Interviewer: What surface does this antibody Fv cover on its target, a Burkholderia short-chain dehydrogenase?

Target: MNDQSPVWFISGASSGLGRALADAVLERGRRAVVTARRPDSLSDLTGRYGERALASPLDVTDPASIASAVEQARSRFGAIDVLVNGAGCGYLAAI

Starting Fv: VH: EVQLLESGGGLVQPGGSLRLSCAASGFTFSDHSMSWVRQAPGKGLELVSDILSKKYFHATYYSDSVKDRFTISRDDSKNTLYLQMNSLRAEDTAVYYCTVDENRELTYWGQGTLVTVSS VL: DIQLTQSPSSLSASVGDRVTITCRASQSVNEYTGNILHWYQQKPGKAPKLLIYRTSNLQSGVPSRFSGSGSGTDFTLTISSLQPEDFATYYCQHMGADDVTFGGGTKVEIK

Designer: Mainly the stretch from Arg37 to Ser41, flanked by Ser15, Pro57 and Gln72. Numbering is sequential along each chain; H: and L: mark the binder's heavy and light chains, and unprefixed residues are the target's. All structures and binding effects here are computed, not measured.

Interviewer: Step one is H:S33N/L:A97S. H:Ser33 has no steady contact, and L:Ala97 makes a backbone hydrogen bond with Arg38. True or false: the pair favors binding.

Designer: True, as predicted, and it becomes the baseline. H:Asn33 hydrogen-bonds to Asp40, while L:Ser97 bonds to Ser14, Ser41 and the backbone of Arg37 and Arg38. Either polar addition could be responsible.

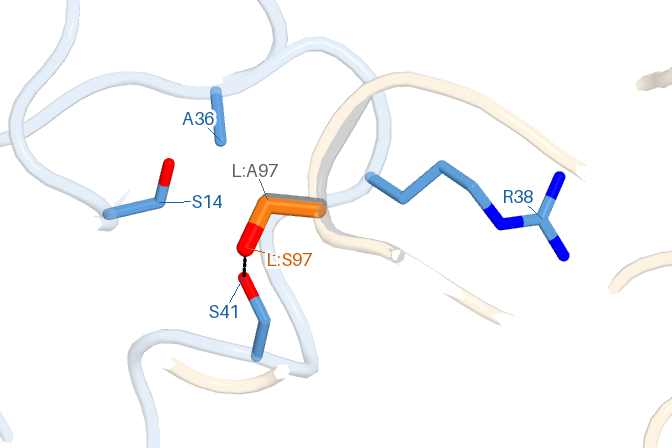
L:A97S beside Ser14, Arg38 and Ser41, with the old side chain gray, the new one orange and target residues blue. Here and below, any dashes link polar atoms that lie close in one sampled model; the text counts only contacts that most of the models share.

Interviewer: Imagine H:E105S, in CDR-H3, where the glutamate has no stable contact. How does affinity compare?

Designer: It is predicted to be comparable. Serine makes no lasting contact either, so the baseline stays.

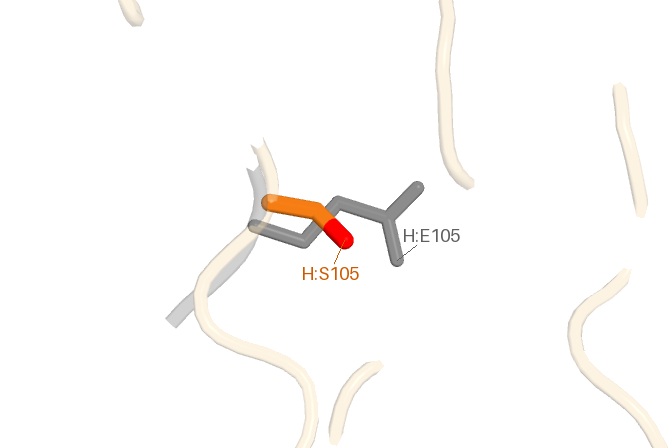
H:E105S, with no target residue close enough to draw.

Interviewer: In CDR-H2, H:Leu52 rests on Pro39 and Pro57, and H:Phe57 on Gln72. Does H:L52I/H:F57Q leave affinity intact?

Designer: No, modelled affinity drops. Glutamine hydrogen-bonds to Gln72, but isoleucine only grazes Arg38, and H:Tyr56 loses Asp40. The new bond probably cannot repay the lost packing.

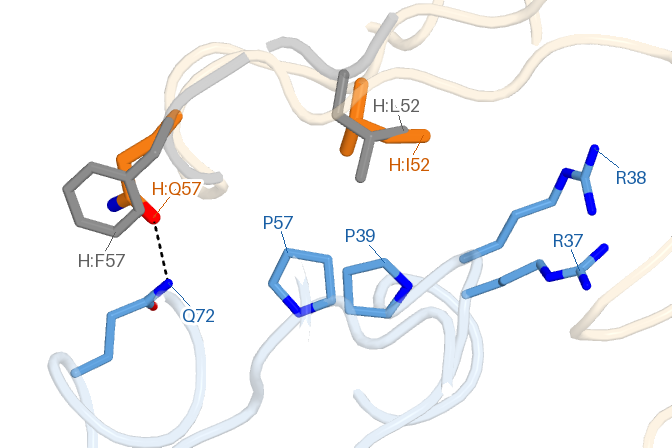
H:L52I/H:F57Q with Arg38, Pro39, Pro57 and Gln72.

Interviewer: L:Gly34, in CDR-L1, brushes Ser14 and Ser41. Does L:G34Y favor binding or disfavor it?

Designer: Neither, the prediction suggests. The ring finds no steady partner, so its bulk seems to go unused.

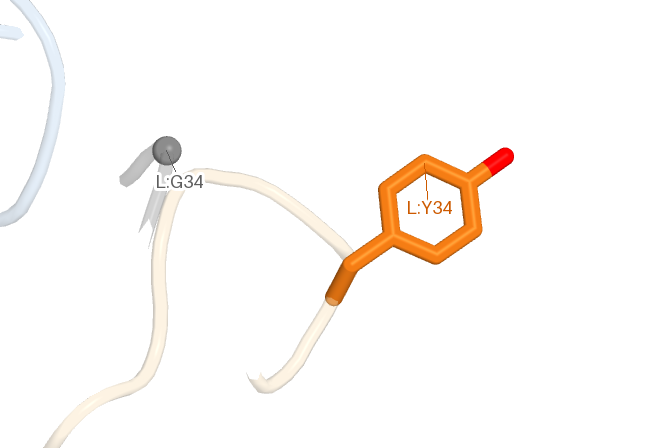
L:G34Y, with the old binder overlaid on the new pose and no target residue near enough to draw.

Interviewer: H:Leu52 and H:Tyr56 both lie against Pro39 and Pro57, and the tyrosine also packs against and hydrogen-bonds to Asp40. True or false: H:L52M/H:Y56T favors binding.

Designer: False; predicted binding falls sharply. Methionine merely skims Arg38 and Asp40, threonine keeps only Pro39, and light-chain bonds to Ser41 and Arg37 disappear. Proline rings suit broad nonpolar partners, which this pair probably fails to supply.

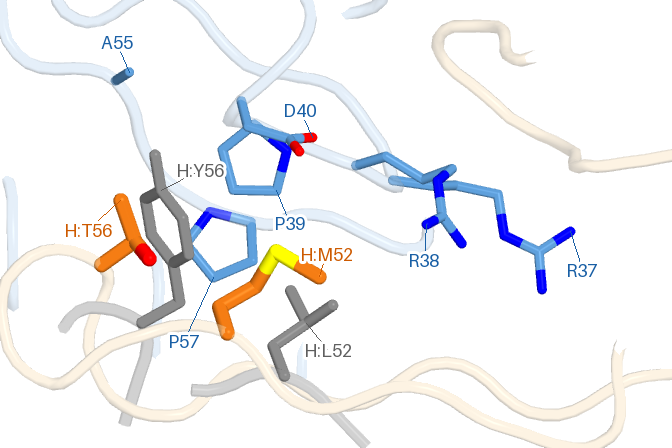
H:L52M/H:Y56T with Arg38, Pro39, Asp40 and Pro57.

Interviewer: L:Asp98, in CDR-L3, leans on Arg37 and hydrogen-bonds to its backbone. How would L:D98E compare?

Designer: Expected affinity is roughly unchanged. The longer acid keeps both contacts, though L:Ser97 loses its bond to Ser41. We keep aspartate.

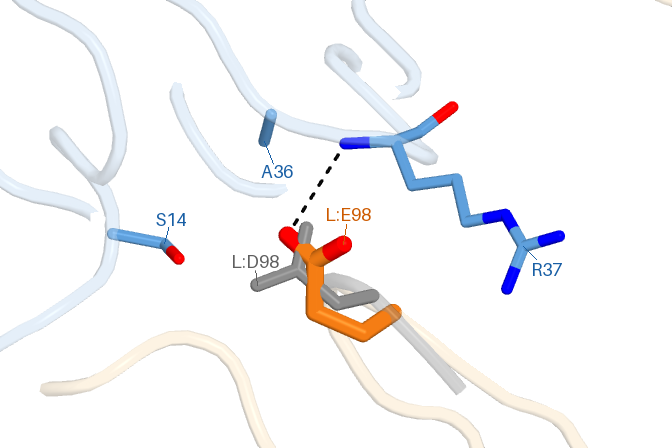
L:D98E near Ser14, Ala36 and Arg37.

Interviewer: L:S97A removes the hydroxyl that bonds to Ser14 and Ser41. Is affinity intact?

Designer: Yes, in the model. Alanine retains the backbone bond with Arg38, and L:Asp98 gains one there. Serine stays in the baseline, but this reversion points to H:Asn33 as the main source of step one's gain.

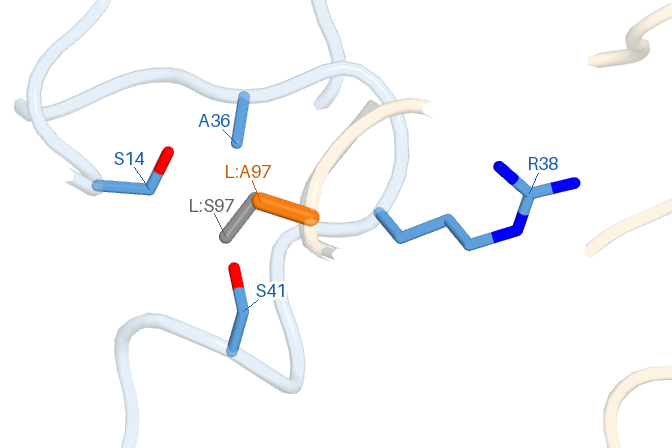
L:S97A beside Ser14, Arg38 and Ser41.

Interviewer: H:Asp50 forms a salt bridge with Arg38. Does H:D50G favor binding or disfavor it?

Designer: It strongly disfavors predicted binding. Glycine holds no steady contact, and the binder adopts a different pose. That charge pair likely anchors the Fv.

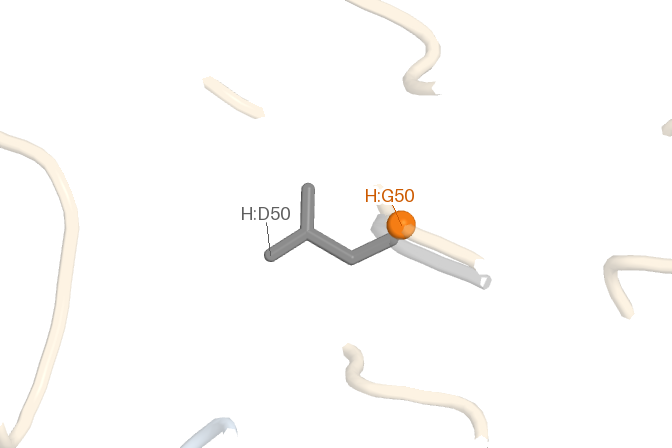
H:D50G, with the old binder overlaid on the new pose and no target residue within drawing range.

Interviewer: H:Asp101 also pairs with Arg38, while sitting near the like-charged Asp40. True or false: H:D101E favors binding.

Designer: False; binding is predicted to be about the same. Glutamate preserves both the attraction and the repulsion, so the extra length apparently resolves nothing.

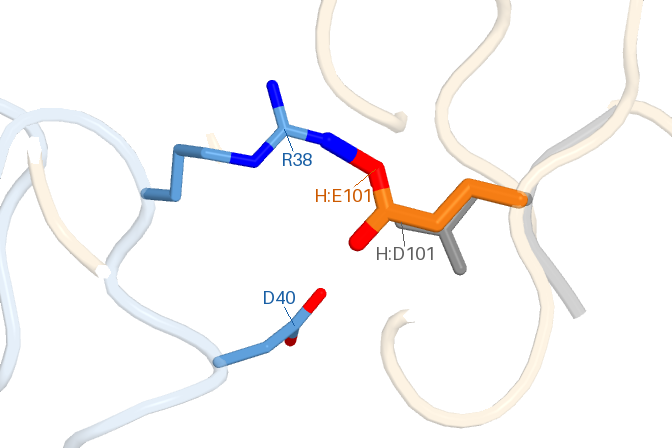
H:D101E with Arg38 and Asp40.

Interviewer: Imagine H:L52I/H:F57Y, again changing the leucine on the two prolines and the ring on Gln72. How does affinity compare?

Designer: It is computed to be lower. Tyrosine still meets Gln72, but isoleucine makes only glancing contacts, and H:Tyr56 trades Asp40 for Ala55. Both isoleucine variants lose proline packing, so branching near the backbone may fit poorly, although that mutation never appears alone.

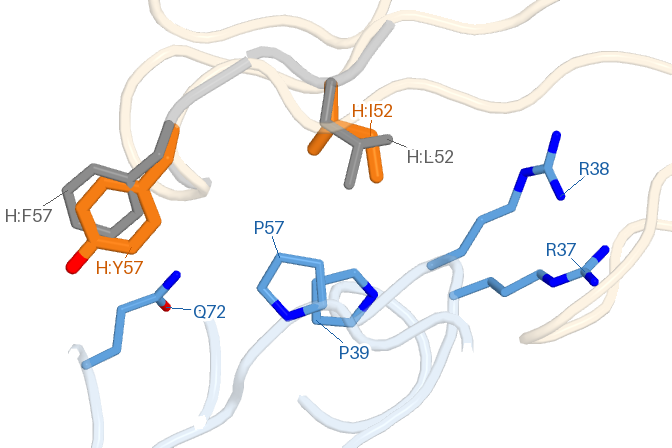
H:L52I/H:F57Y with Arg37, Arg38, Pro39, Pro57 and Gln72.

Interviewer: H:Y56E replaces the ring spanning Pro39, Asp40 and Pro57. Does affinity hold?

Designer: No, predicted affinity drops steeply. Glutamate touches only Pro39, and a new salt bridge from H:Arg104 to Asp40 does not rescue it. Losing the broad ring probably hurts, and an acid near Asp40 may add to the cost.

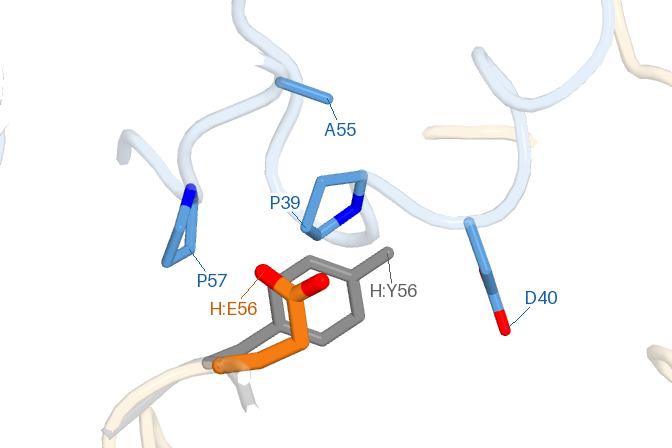
H:Y56E with Pro39, Asp40, Ala55 and Pro57.

Interviewer: H:D50F/H:Y56D changes both Arg38's salt-bridge partner and that same tyrosine. Favorable or unfavorable?

Designer: Very unfavorable, by prediction. The complex cannot be placed with confidence, so there are no contacts to interpret. The result fits the earlier losses at each position without separating them.

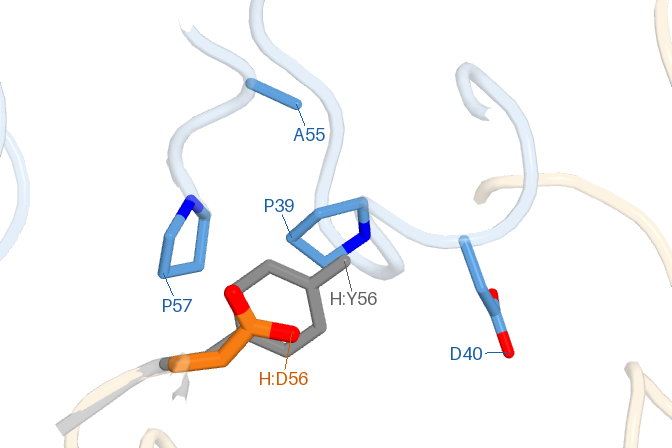
H:Y56D with Pro39, Asp40, Ala55 and Pro57.

Interviewer: L:Met95, in CDR-L3, has only slight contact with Arg38. True or false: L:M95L favors binding.

Designer: False; modelled binding is essentially unaffected. Leucine, another nonpolar residue, grazes Arg38 too. H:Tyr61 gains a hydrogen bond to Arg37, without evident benefit.

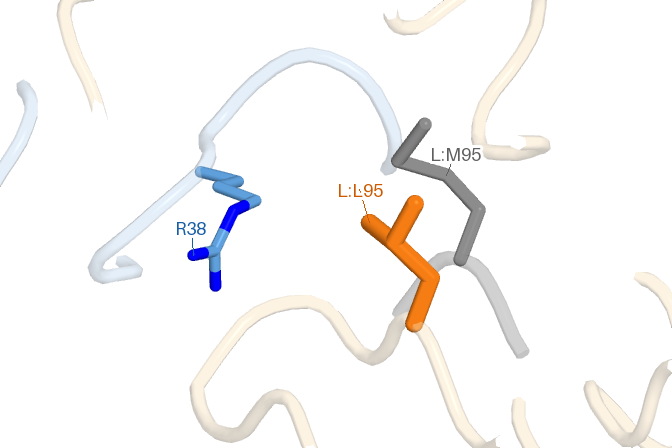
L:M95L near Arg38.

Interviewer: Now imagine L:M95R, replacing that same methionine at the edge of Arg38. How does affinity compare?

Designer: It is predicted to be much higher, and this becomes the baseline. The arginine has no steady target contact itself. Instead, CDR-H2 resettles: H:Phe57 gains Leu54 and Pro57, and H:Tyr56 gains Ala55. H:Leu52 and H:Tyr56 leave Pro57, and the tyrosine loses its hydrogen bond to Asp40. The benefit may be indirect; the contacts don't explain how it arises.

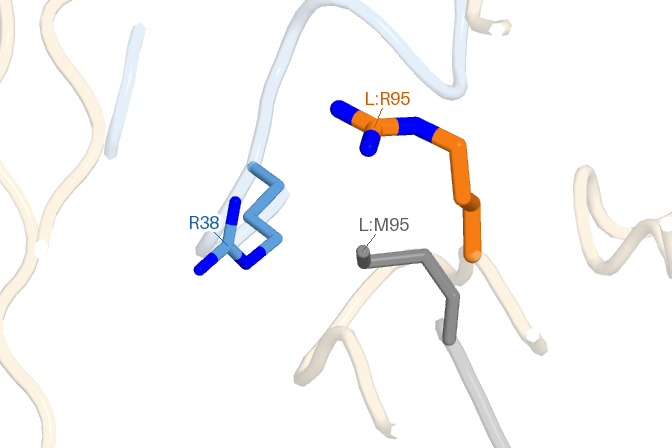
L:M95R near Arg38.

Interviewer: H:Tyr56 now covers Pro39, Asp40 and Ala55, while L:Val100 packs against Arg38. Does H:Y56R/L:V100D leave affinity intact?

Designer: No, expected affinity falls a long way. The arginine forms a salt bridge with Asp40, and the aspartate one with Arg38. But the pose shifts, H:Leu52 slips from Pro39 to Pro57, and H:Phe57 loses Leu54 and Pro57. Complementary charges seem unable to make up for the disturbed packing.

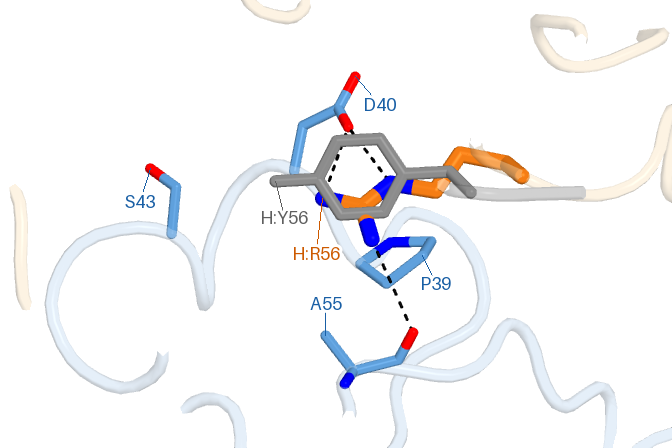
H:Y56R with Pro39, Asp40, Ser43 and Ala55.

Interviewer: H:Phe57 lies across Leu54, Ser56, Pro57 and Gln72, and L:Gly96 lightly touches Arg38 and Ser41. Does H:F57I/L:G96D favor binding or disfavor it?

Designer: The prediction is strongly against it. Isoleucine keeps only Pro57 and Gln72, and aspartate finds no steady partner. H:Tyr56 loses Ala55, and hydrogen bonds from H:Arg104 to Asp40 and L:Tyr32 to Arg19 vanish. Reduced coverage, a disturbed CDR-L3, or both could be responsible.

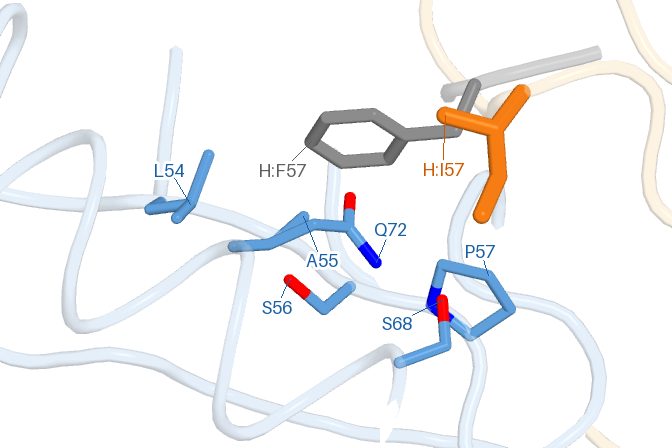
H:F57I with Leu54, Ser56, Pro57 and Gln72.

Interviewer: Which design comes out best overall?

Designer: The one carrying H:S33N/L:M95R/L:A97S. It has a confidently modelled interface and is predicted to bind far better than the start.

Final Fv: VH: EVQLLESGGGLVQPGGSLRLSCAASGFTFSDHNMSWVRQAPGKGLELVSDILSKKYFHATYYSDSVKDRFTISRDDSKNTLYLQMNSLRAEDTAVYYCTVDENRELTYWGQGTLVTVSS VL: DIQLTQSPSSLSASVGDRVTITCRASQSVNEYTGNILHWYQQKPGKAPKLLIYRTSNLQSGVPSRFSGSGSGTDFTLTISSLQPEDFATYYCQHRGSDDVTFGGGTKVEIK

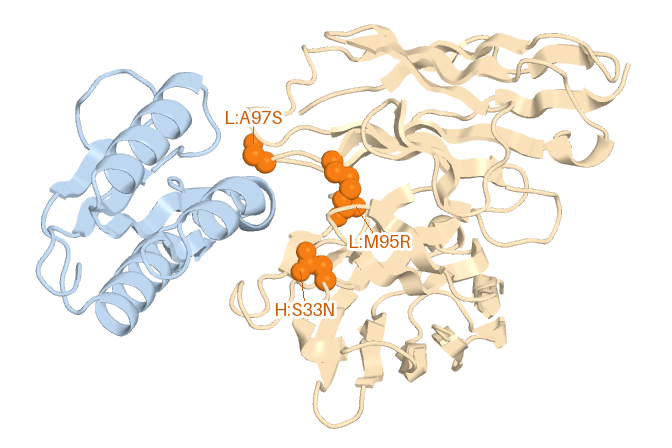
The whole final complex, target pale blue and binder pale orange, with side chains that differ from the start as orange spheres.

Interviewer: So what does this target want from a binder?

Designer: The predictions favor an acid at H:50 for Arg38, and asparagine at H:33 to hydrogen-bond with Asp40, which H:Arg104 also engages. They favor leucine at H:52 against Pro39, with aromatic rings at H:56 and H:57 covering Pro39 and the strand from Leu54 to Pro57. CDR-L3 holds Arg37 and Arg38 through backbone hydrogen bonds, and arginine at L:95 is preferred to methionine or leucine, apparently for indirect reasons.

Conservative changes at L:97, L:98 and H:101 make little predicted difference, as do those tried at L:34 and H:105. Avoid removing the H:50 acid, giving up the H:56 ring, or trading CDR-H2 packing for extra salt bridges and hydrogen bonds.